The surface this nanobody covers is one face of a fibronectin type-III domain, from a bony-vertebrate protein known simply as a fibronectin type-III domain-containing protein. Its β-strands display hydrophobic side chains among small polar and charged ones, and loops form the rim.

Target sequence: MSTPMLPPVGVQAVALTHDAVRVSWADNSVQKNQKTAEVRFYTIRWRTSYSTSSKYKSADTTSLSHTVTGLKPNTMYEFSVMVTKGRRSSTWSMTAHATTYETGKHN

Starting nanobody: QVQLQESGGGLVQAGGSLRLSCTYSGQASSNIHVGWFRQAPGKERETVATILWKDGSTQYADAVKGRFTISRDNAKDTVYLEMNSLKPEDTAVYYCASRTVNSRGEFYFNWGQGTQVTVSS

Co-folded model of the target and the binder:
């Protein structure tokens, strides 16, 4: 087994609207002199923070950020990120939290 | 669990073309990430190309850029790898694989059995 892969770091979650949160991170596993041929992608998972029975949802991206949509208004969510390179995957990052806004004046 | 089946491998002369297919079935989460990998004798399995489900974005290993194309047909639950301008160095067993995340937040890989591609000079 090669050295375990470190998860993304600096995970931040920022509420954008009543139903969307932007999650961003850094990937220190990319070294300046490393060949860029290795394909990688990130997986974000999220669920509500207050429910003891919450199920996770997830999405994949090749970017260092992702906007999660379809969230409930005025609701705190937790977010974690991992990276996959070929056959190798990291553990999940430290969690980040954000609370969506209340719905606008029409709600 | 997701099940994967590759097809389309074979023997082809250098400069030729092949199209691989990967059909996936079984219970899958939304946002299935599917990729093609290859393993030549005595070498580690390496990523060839990937396609993200949601936005269809693709990535390619440098060795195949401009020659290989990954695409999908959502109606048939099938991912393709179109390989053009094949070289002897492309000789390998080609695998498709998916990486899924379940509702408990756990992730795992599902692999097909592989299809041999042999490129003769």
């Amino acid at each position: 087994m090669s050295t375990p892969m470190l998860p993304p770091v600096g995970v931040q979650a920022v509420a954008l609207t009543h139903d969307a949160v932007r999650v961003s991170w850094a990937d220190n596993s990319v070294q300046k002199n490393q060949k860029t041929a290795e394909v990688r992608f990130y997986t974000i998972r999220w669920r509500t923070s207050y429910s003891t029975s919450s199920k996770y949802k997830s999405a994949d991206t090749t970017s260092l950020s992702h906007t999660v949509t379809g969230l409930k208004p005025n609701t705190m969510y937790e977010f974690s990120v991992m990276v996959t390179k070929g056959r190798r995957s990291s553990t999940w990052s430290m969690t980040a939290h954000a609370t969506t806004y209340e719905t606008g004046k029409h709600n | 669990q997701v099940q994967l089946q590759e097809s389309g491998g074979g023997l082809v002369q250098a400069g030729g073309s092949l199209r691989l297919s990967c059909t996936y079935s079984g219970q899958a989460s939304s946002n299935i990430h599917v990729g093609w990998f290859r393993q030549a004798p005595g070498k580690e399995r390496e990523t060839v190309a990937t396609i993200l489900w949601k936005d269809g974005s693709t990535q390619y290993a440098d060795a195949v850029k401009g020659r290989f194309t990954i695409s999908r047909d959502n109606a048939k639950d099938t991912v393709y790898l179109e390989m053009n301008s094949l070289k002897p160095e492309d000789t390998a067993v080609y695998y498709c694989a998916s990486r899924t995340v379940n509702s408990r937040g756990e992730f795992y890989f599902n692999w097909g059995q592989g299809t041999q591609v042999t490129v003769s000079s």

Residues are numbered sequentially along each chain, without an antibody numbering scheme. No affinity measurements support this account: the structures and outcomes are all computed predictions.

At the outset, the binder's CDR3 lies across the target's F41, T43, M82 and W92. CDR1 and CDR2 meet the target stretch from S58 to T62, while framework residues reach the target's V39, G86 and R87. Each variant is compared with the baseline, the best design up to that point.

N102D is predicted to be tolerated. In CDR3, asparagine and aspartate alike only graze the target's Y56, so the new charge has little to interact with. Elsewhere, the binder's Q59 gains a hydrogen bond to the backbone of target R40, without evident benefit. The starting design remains the baseline.

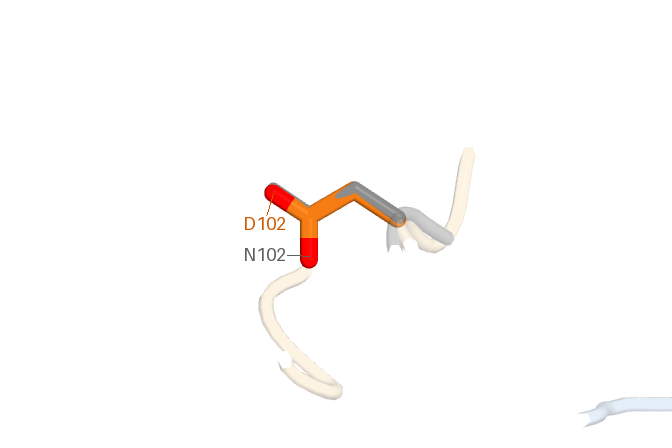
N102D, with no target residue near enough to draw; close-ups show old side chains in gray, new ones in orange and target residues in blue. These views use one predicted model apiece and draw its polar contacts as dashes; the text counts only contacts that most of the models share.

With H33V, predicted affinity rises. The CDR1 histidine rests against the target's F41, and valine keeps that contact while also touching target D60. A compact nonpolar side chain probably suits the phenyl ring better than a polar imidazole does. The bond from binder Q59 to target R40 appears here too, though it brought no gain in the previous variant. H33V enters the baseline.

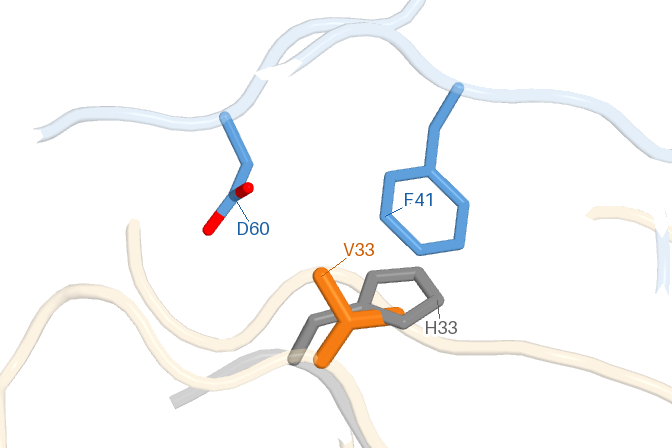
H33V beside the target's F41 and D60.

I32Q+F107Y is expected to leave affinity about the same. Position 32 in CDR1 brushes the target's D60 with either side chain. In CDR3, tyrosine retains phenylalanine's contacts with target M82, S89 and W92 and adds a hydrogen bond to the backbone of target S90. That bond may only repay the cost of taking a hydroxyl out of water. Neither change is kept.

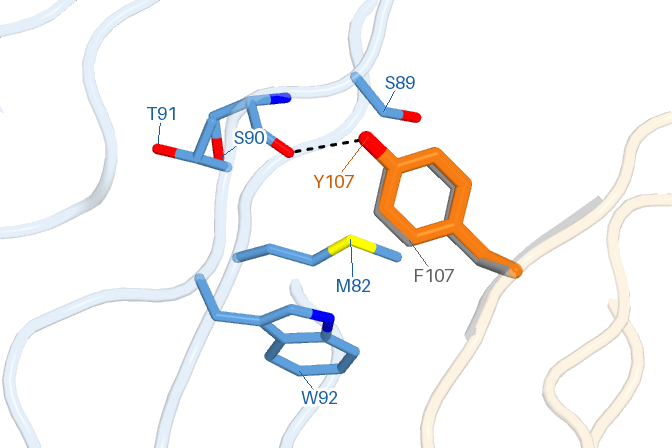
F107Y among the target's M82, S89, S90, T91 and W92.

N31F is predicted to be severely damaging. The CDR1 asparagine hydrogen-bonds to the backbone of target S58 and lies against S58 and A59. With phenylalanine, no reliable binding arrangement emerges. A large, rigid ring may not fit so close to the strand, and the baseline keeps its asparagine.

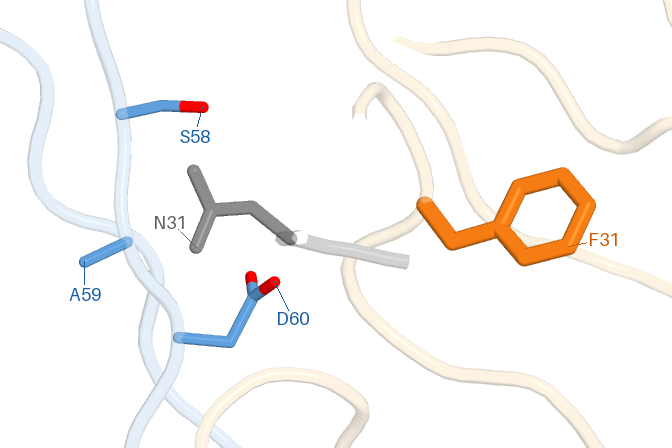
N31F, overlaid on the earlier pose, with the target's S58, A59 and D60.

Q59E is expected to hurt. Both side chains at this CDR2 position touch the target's V39 and T62, but glutamate loses the hydrogen bond to the backbone of target R40. The likely reason is that an amide can donate a hydrogen to a backbone carbonyl, whereas a carboxylate of the same shape cannot. Glutamine stays.

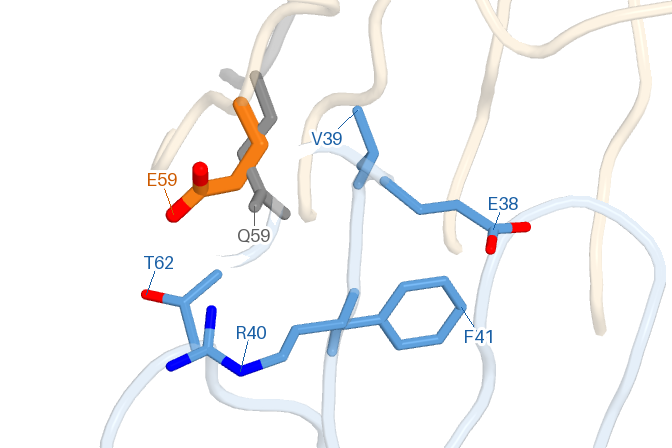
Q59E with the target's E38, V39, R40, F41 and T62.

Predicted affinity falls sharply with F109L. The CDR3 phenylalanine lies against the target's R87, which leucine scarcely reaches. An aromatic face offers arginine a broad, flat partner and the possibility of cation–π attraction, so hydrophobicity alone seems insufficient here. The change is dropped.

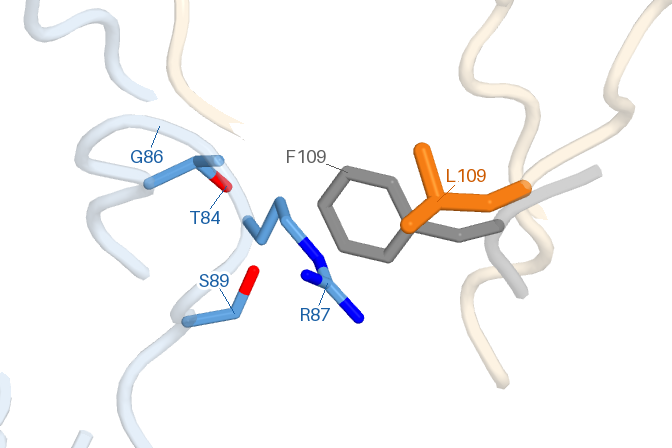
F109L near the target's T84, G86, R87 and S89.

T50V+L52S, both in CDR2, is expected to reduce affinity. Valine preserves threonine's contact with target V39. At position 52, leucine's spread across target F41, D60, T61 and T62 gives way to a serine hydrogen bond with the D60 backbone. The binder's D55 and S57 gain hydrogen bonds to target T61 and T62, respectively, but its F37 and R45 lose touch with target R87, and its V101 with target S58. The polar gains apparently do not replace the lost packing, although neither change is tested alone. The baseline stands.

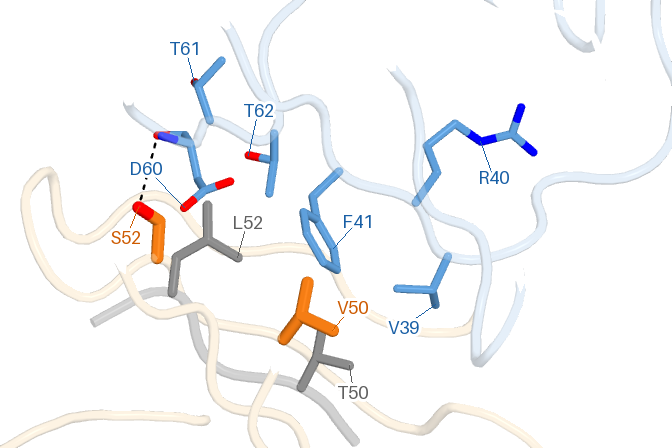
T50V+L52S with the target's V39, R40, F41, D60, T61 and T62.

V101L+F109Y is predicted to be highly damaging. In the baseline these CDR3 residues touch the target's S58 and R87, respectively, while the variant has no dependable placement. Both changes add bulk, so crowding is plausible, but either could be responsible. Both are discarded.

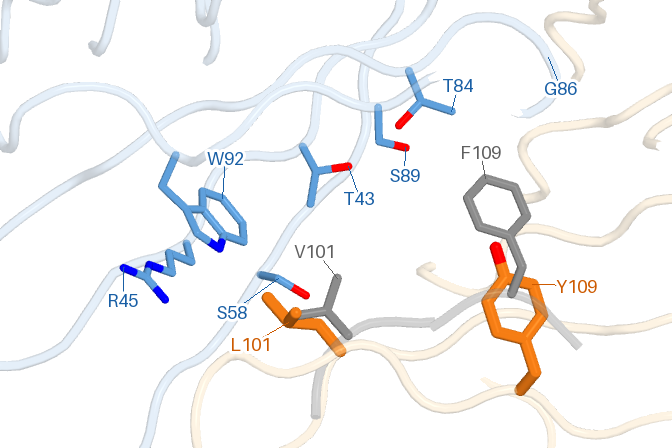
V101L+F109Y with the target's T43, R45, S58, T84, G86, S89 and W92.

F107I leaves predicted affinity essentially unchanged. Isoleucine maintains contact with the target's M82 and W92 and gives up S89. This hydrophobic patch does not seem to require an aromatic partner from CDR3. With nothing gained, the baseline retains phenylalanine.

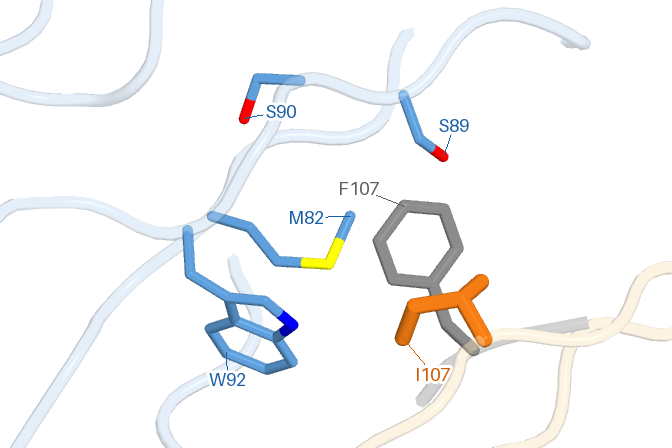
F107I beside the target's M82, S89, S90 and W92.

F107P is predicted to be advantageous. Of phenylalanine's partners on the target, proline keeps M82 and loses S89 and W92, so the contacts do not explain the gain. Proline restricts the backbone and may hold CDR3 in a shape suited to binding, something tyrosine and isoleucine could not do in the same way. F107P is carried forward.

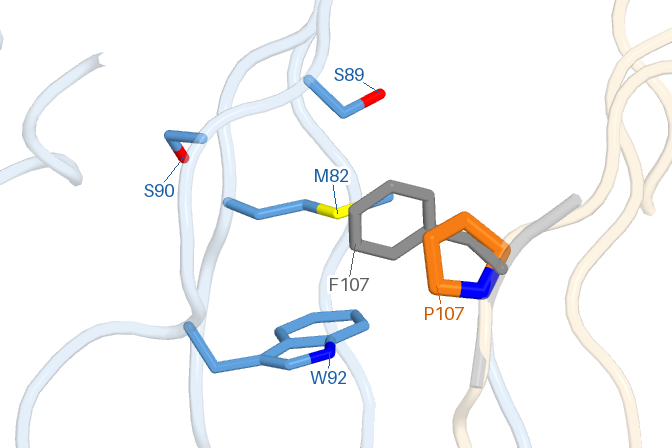
F107P with the target's M82, S89, S90 and W92.

I32G+R99F is expected to enhance affinity. In CDR1, glycine replaces a glancing contact with a backbone hydrogen bond to target D60. In CDR3, arginine touches target F41, hydrogen-bonds to T43 and forms a salt bridge with D60; phenylalanine surrenders those polar links and nestles against F41, T43 and M82. The binder's V101 also gains target W92 and its F109 gains target T84, while its L52 leaves target F41. Covering the nonpolar center of the sheet may be worth more than the salt bridge, but the credit belongs to the pair. Both join the baseline.

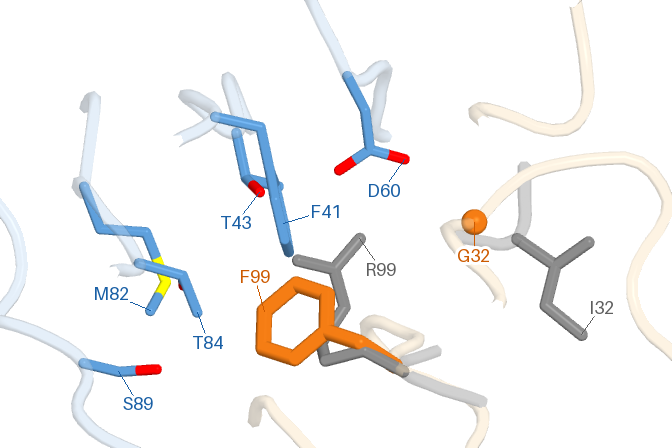
I32G+R99F with the target's F41, T43, D60, M82, T84 and S89.

With L52G+N102D, predicted affinity falls steeply. Glycine removes the CDR2 side chain that covers target D60, T61 and T62, and aspartate puts a charge where CDR3 skims target Y56. The model finds no convincing complex. Lost packing is a reasonable suspect, but this variant cannot separate it from the added charge. Neither change is retained.

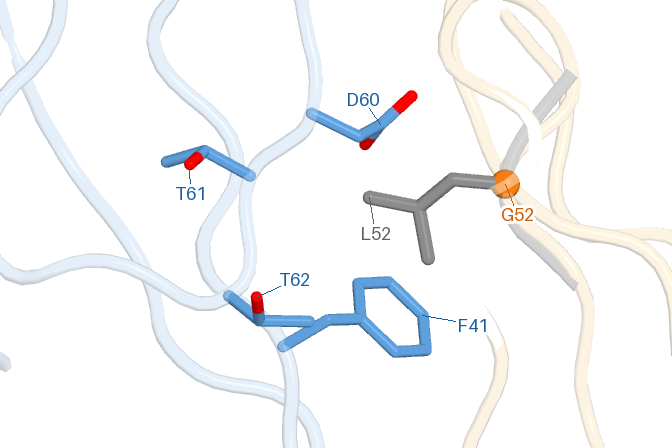
L52G, overlaid on the earlier pose, with the target's F41, D60, T61 and T62.

N102D alone, on the present baseline, is expected to hurt badly. The binder shifts on the target, position 102 loses its faint contact with target Y56, and the bond between binder G32 and target D60 disappears. The same change was tolerated in the starting design, so its effect seems to depend on the changes made since, although the contacts do not reveal how. It could also account for the preceding result without any contribution from L52G. Asparagine stays.

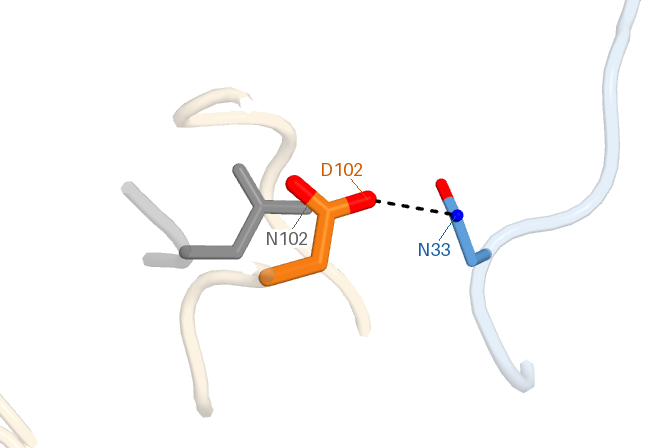
N102D near the target's N33, with the old binder overlaid on the new pose.

N31I+S57I is predicted to be advantageous. In CDR1, asparagine's hydrogen bonds to target S58 vanish, and isoleucine finds no lasting partner. In CDR2, position 57 only brushes target T62, before and after. The binder's P107 gains contact with target W92, while its G32 loses the bond to target D60. A subtle resettling of the loops may be responsible, but the contacts offer no clear explanation and neither change is isolated. The asparagine's bonds are dispensable in this setting, which suggests that N31F suffered from its shape or bulk. Both isoleucines enter the baseline.

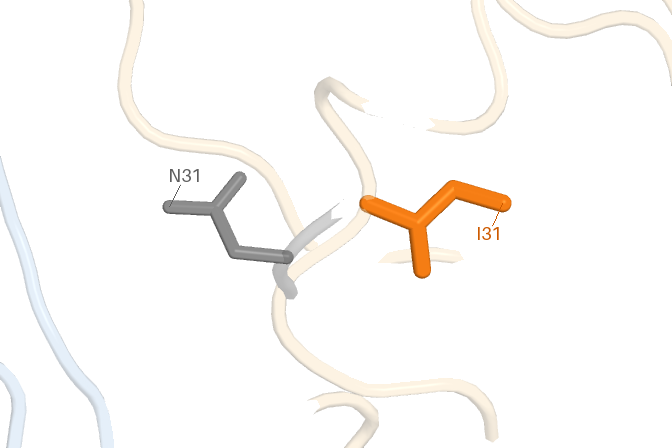
N31I, with the old binder overlaid on the new pose and no target residue near enough to draw.

R104S+G105S is expected to reduce affinity greatly. In the baseline's CDR3, R104 merely grazes target Y56, but the backbone of G105 hydrogen-bonds to the target's R45 and W92. The variant yields no trustworthy arrangement. Glycine may permit a turn or a close approach that serine cannot, though removal of the arginine could also matter. The baseline is unchanged.

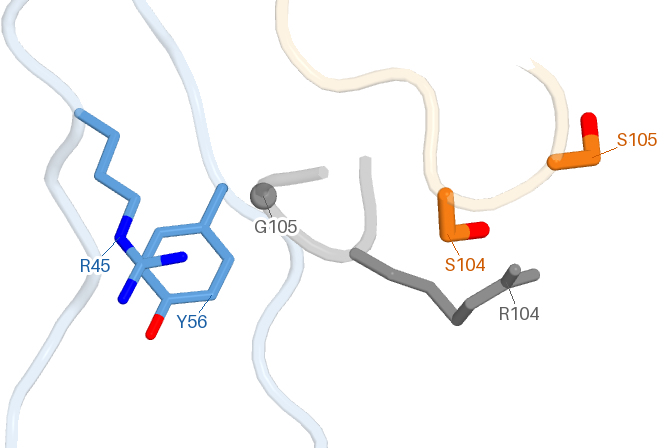
R104S+G105S, overlaid on the earlier pose, with the target's R45 and Y56.

For G32Y+L52A, predicted affinity falls a long way. Tyrosine introduces a large ring where CDR1 passes target D60, and alanine shortens the CDR2 side chain lying over target D60, T61 and T62. No well-defined complex is obtained. Crowding, lost packing or both could be the cause, and the pair is set aside.

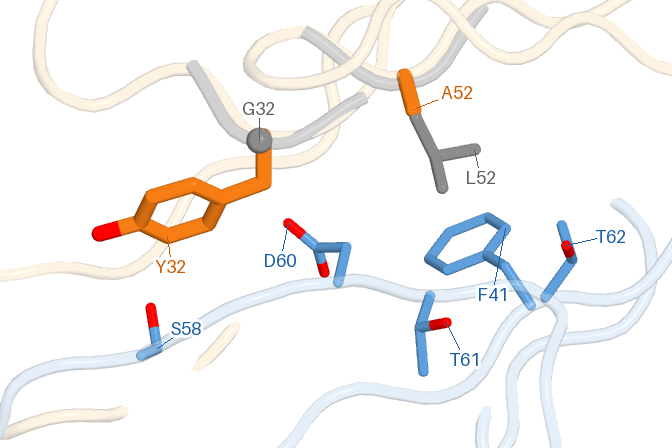
G32Y+L52A, overlaid on the earlier pose, with the target's F41, S58, D60, T61 and T62.

The best design overall carries N31I+I32G+H33V+S57I+R99F+F107P. Its predicted affinity is far above that of the starting nanobody, and its interface is modelled with confidence.

Final nanobody: QVQLQESGGGLVQAGGSLRLSCTYSGQASSIGVVGWFRQAPGKERETVATILWKDGITQYADAVKGRFTISRDNAKDTVYLEMNSLKPEDTAVYYCASFTVNSRGEPYFNWGQGTQVTVSS

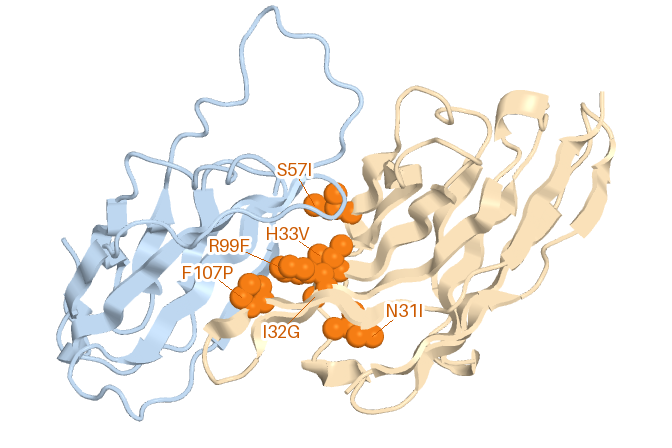
The final complex, with the target in pale blue, the binder in pale orange and side chains that differ from the start as orange spheres.

On this target, the predictions favor nonpolar cover for the center of the sheet. The binder supplies a compact valine at 33 against target F41, a phenylalanine at 99 over target F41, T43 and M82 (introduced together with glycine at 32), and a proline at 107 beside target M82 and W92. Toward the edges, they favor phenylalanine at binder position 109 against target R87 and leucine at 52 over target D60 to T62, although the evidence for that leucine comes only from paired changes.

The polar contacts that persist rely largely on backbone atoms. Binder Q59 offers a side-chain amide to the target's R40 backbone, binder S103 pairs main chains with target Y56, and binder G105 presents its backbone to target R45 and W92.

The predictions argue against an aromatic ring at binder position 31, leucine at 109, and acidic residues at 59 or, in the improved design, at 102. Shrinking L52, enlarging G32, V101 or F109, and altering R104 and G105 also call for caution, since each appears in an unfavorable pair. Extra hydrogen bonds do not reliably raise predicted affinity here, and well-fitted packing appears to be the better guide.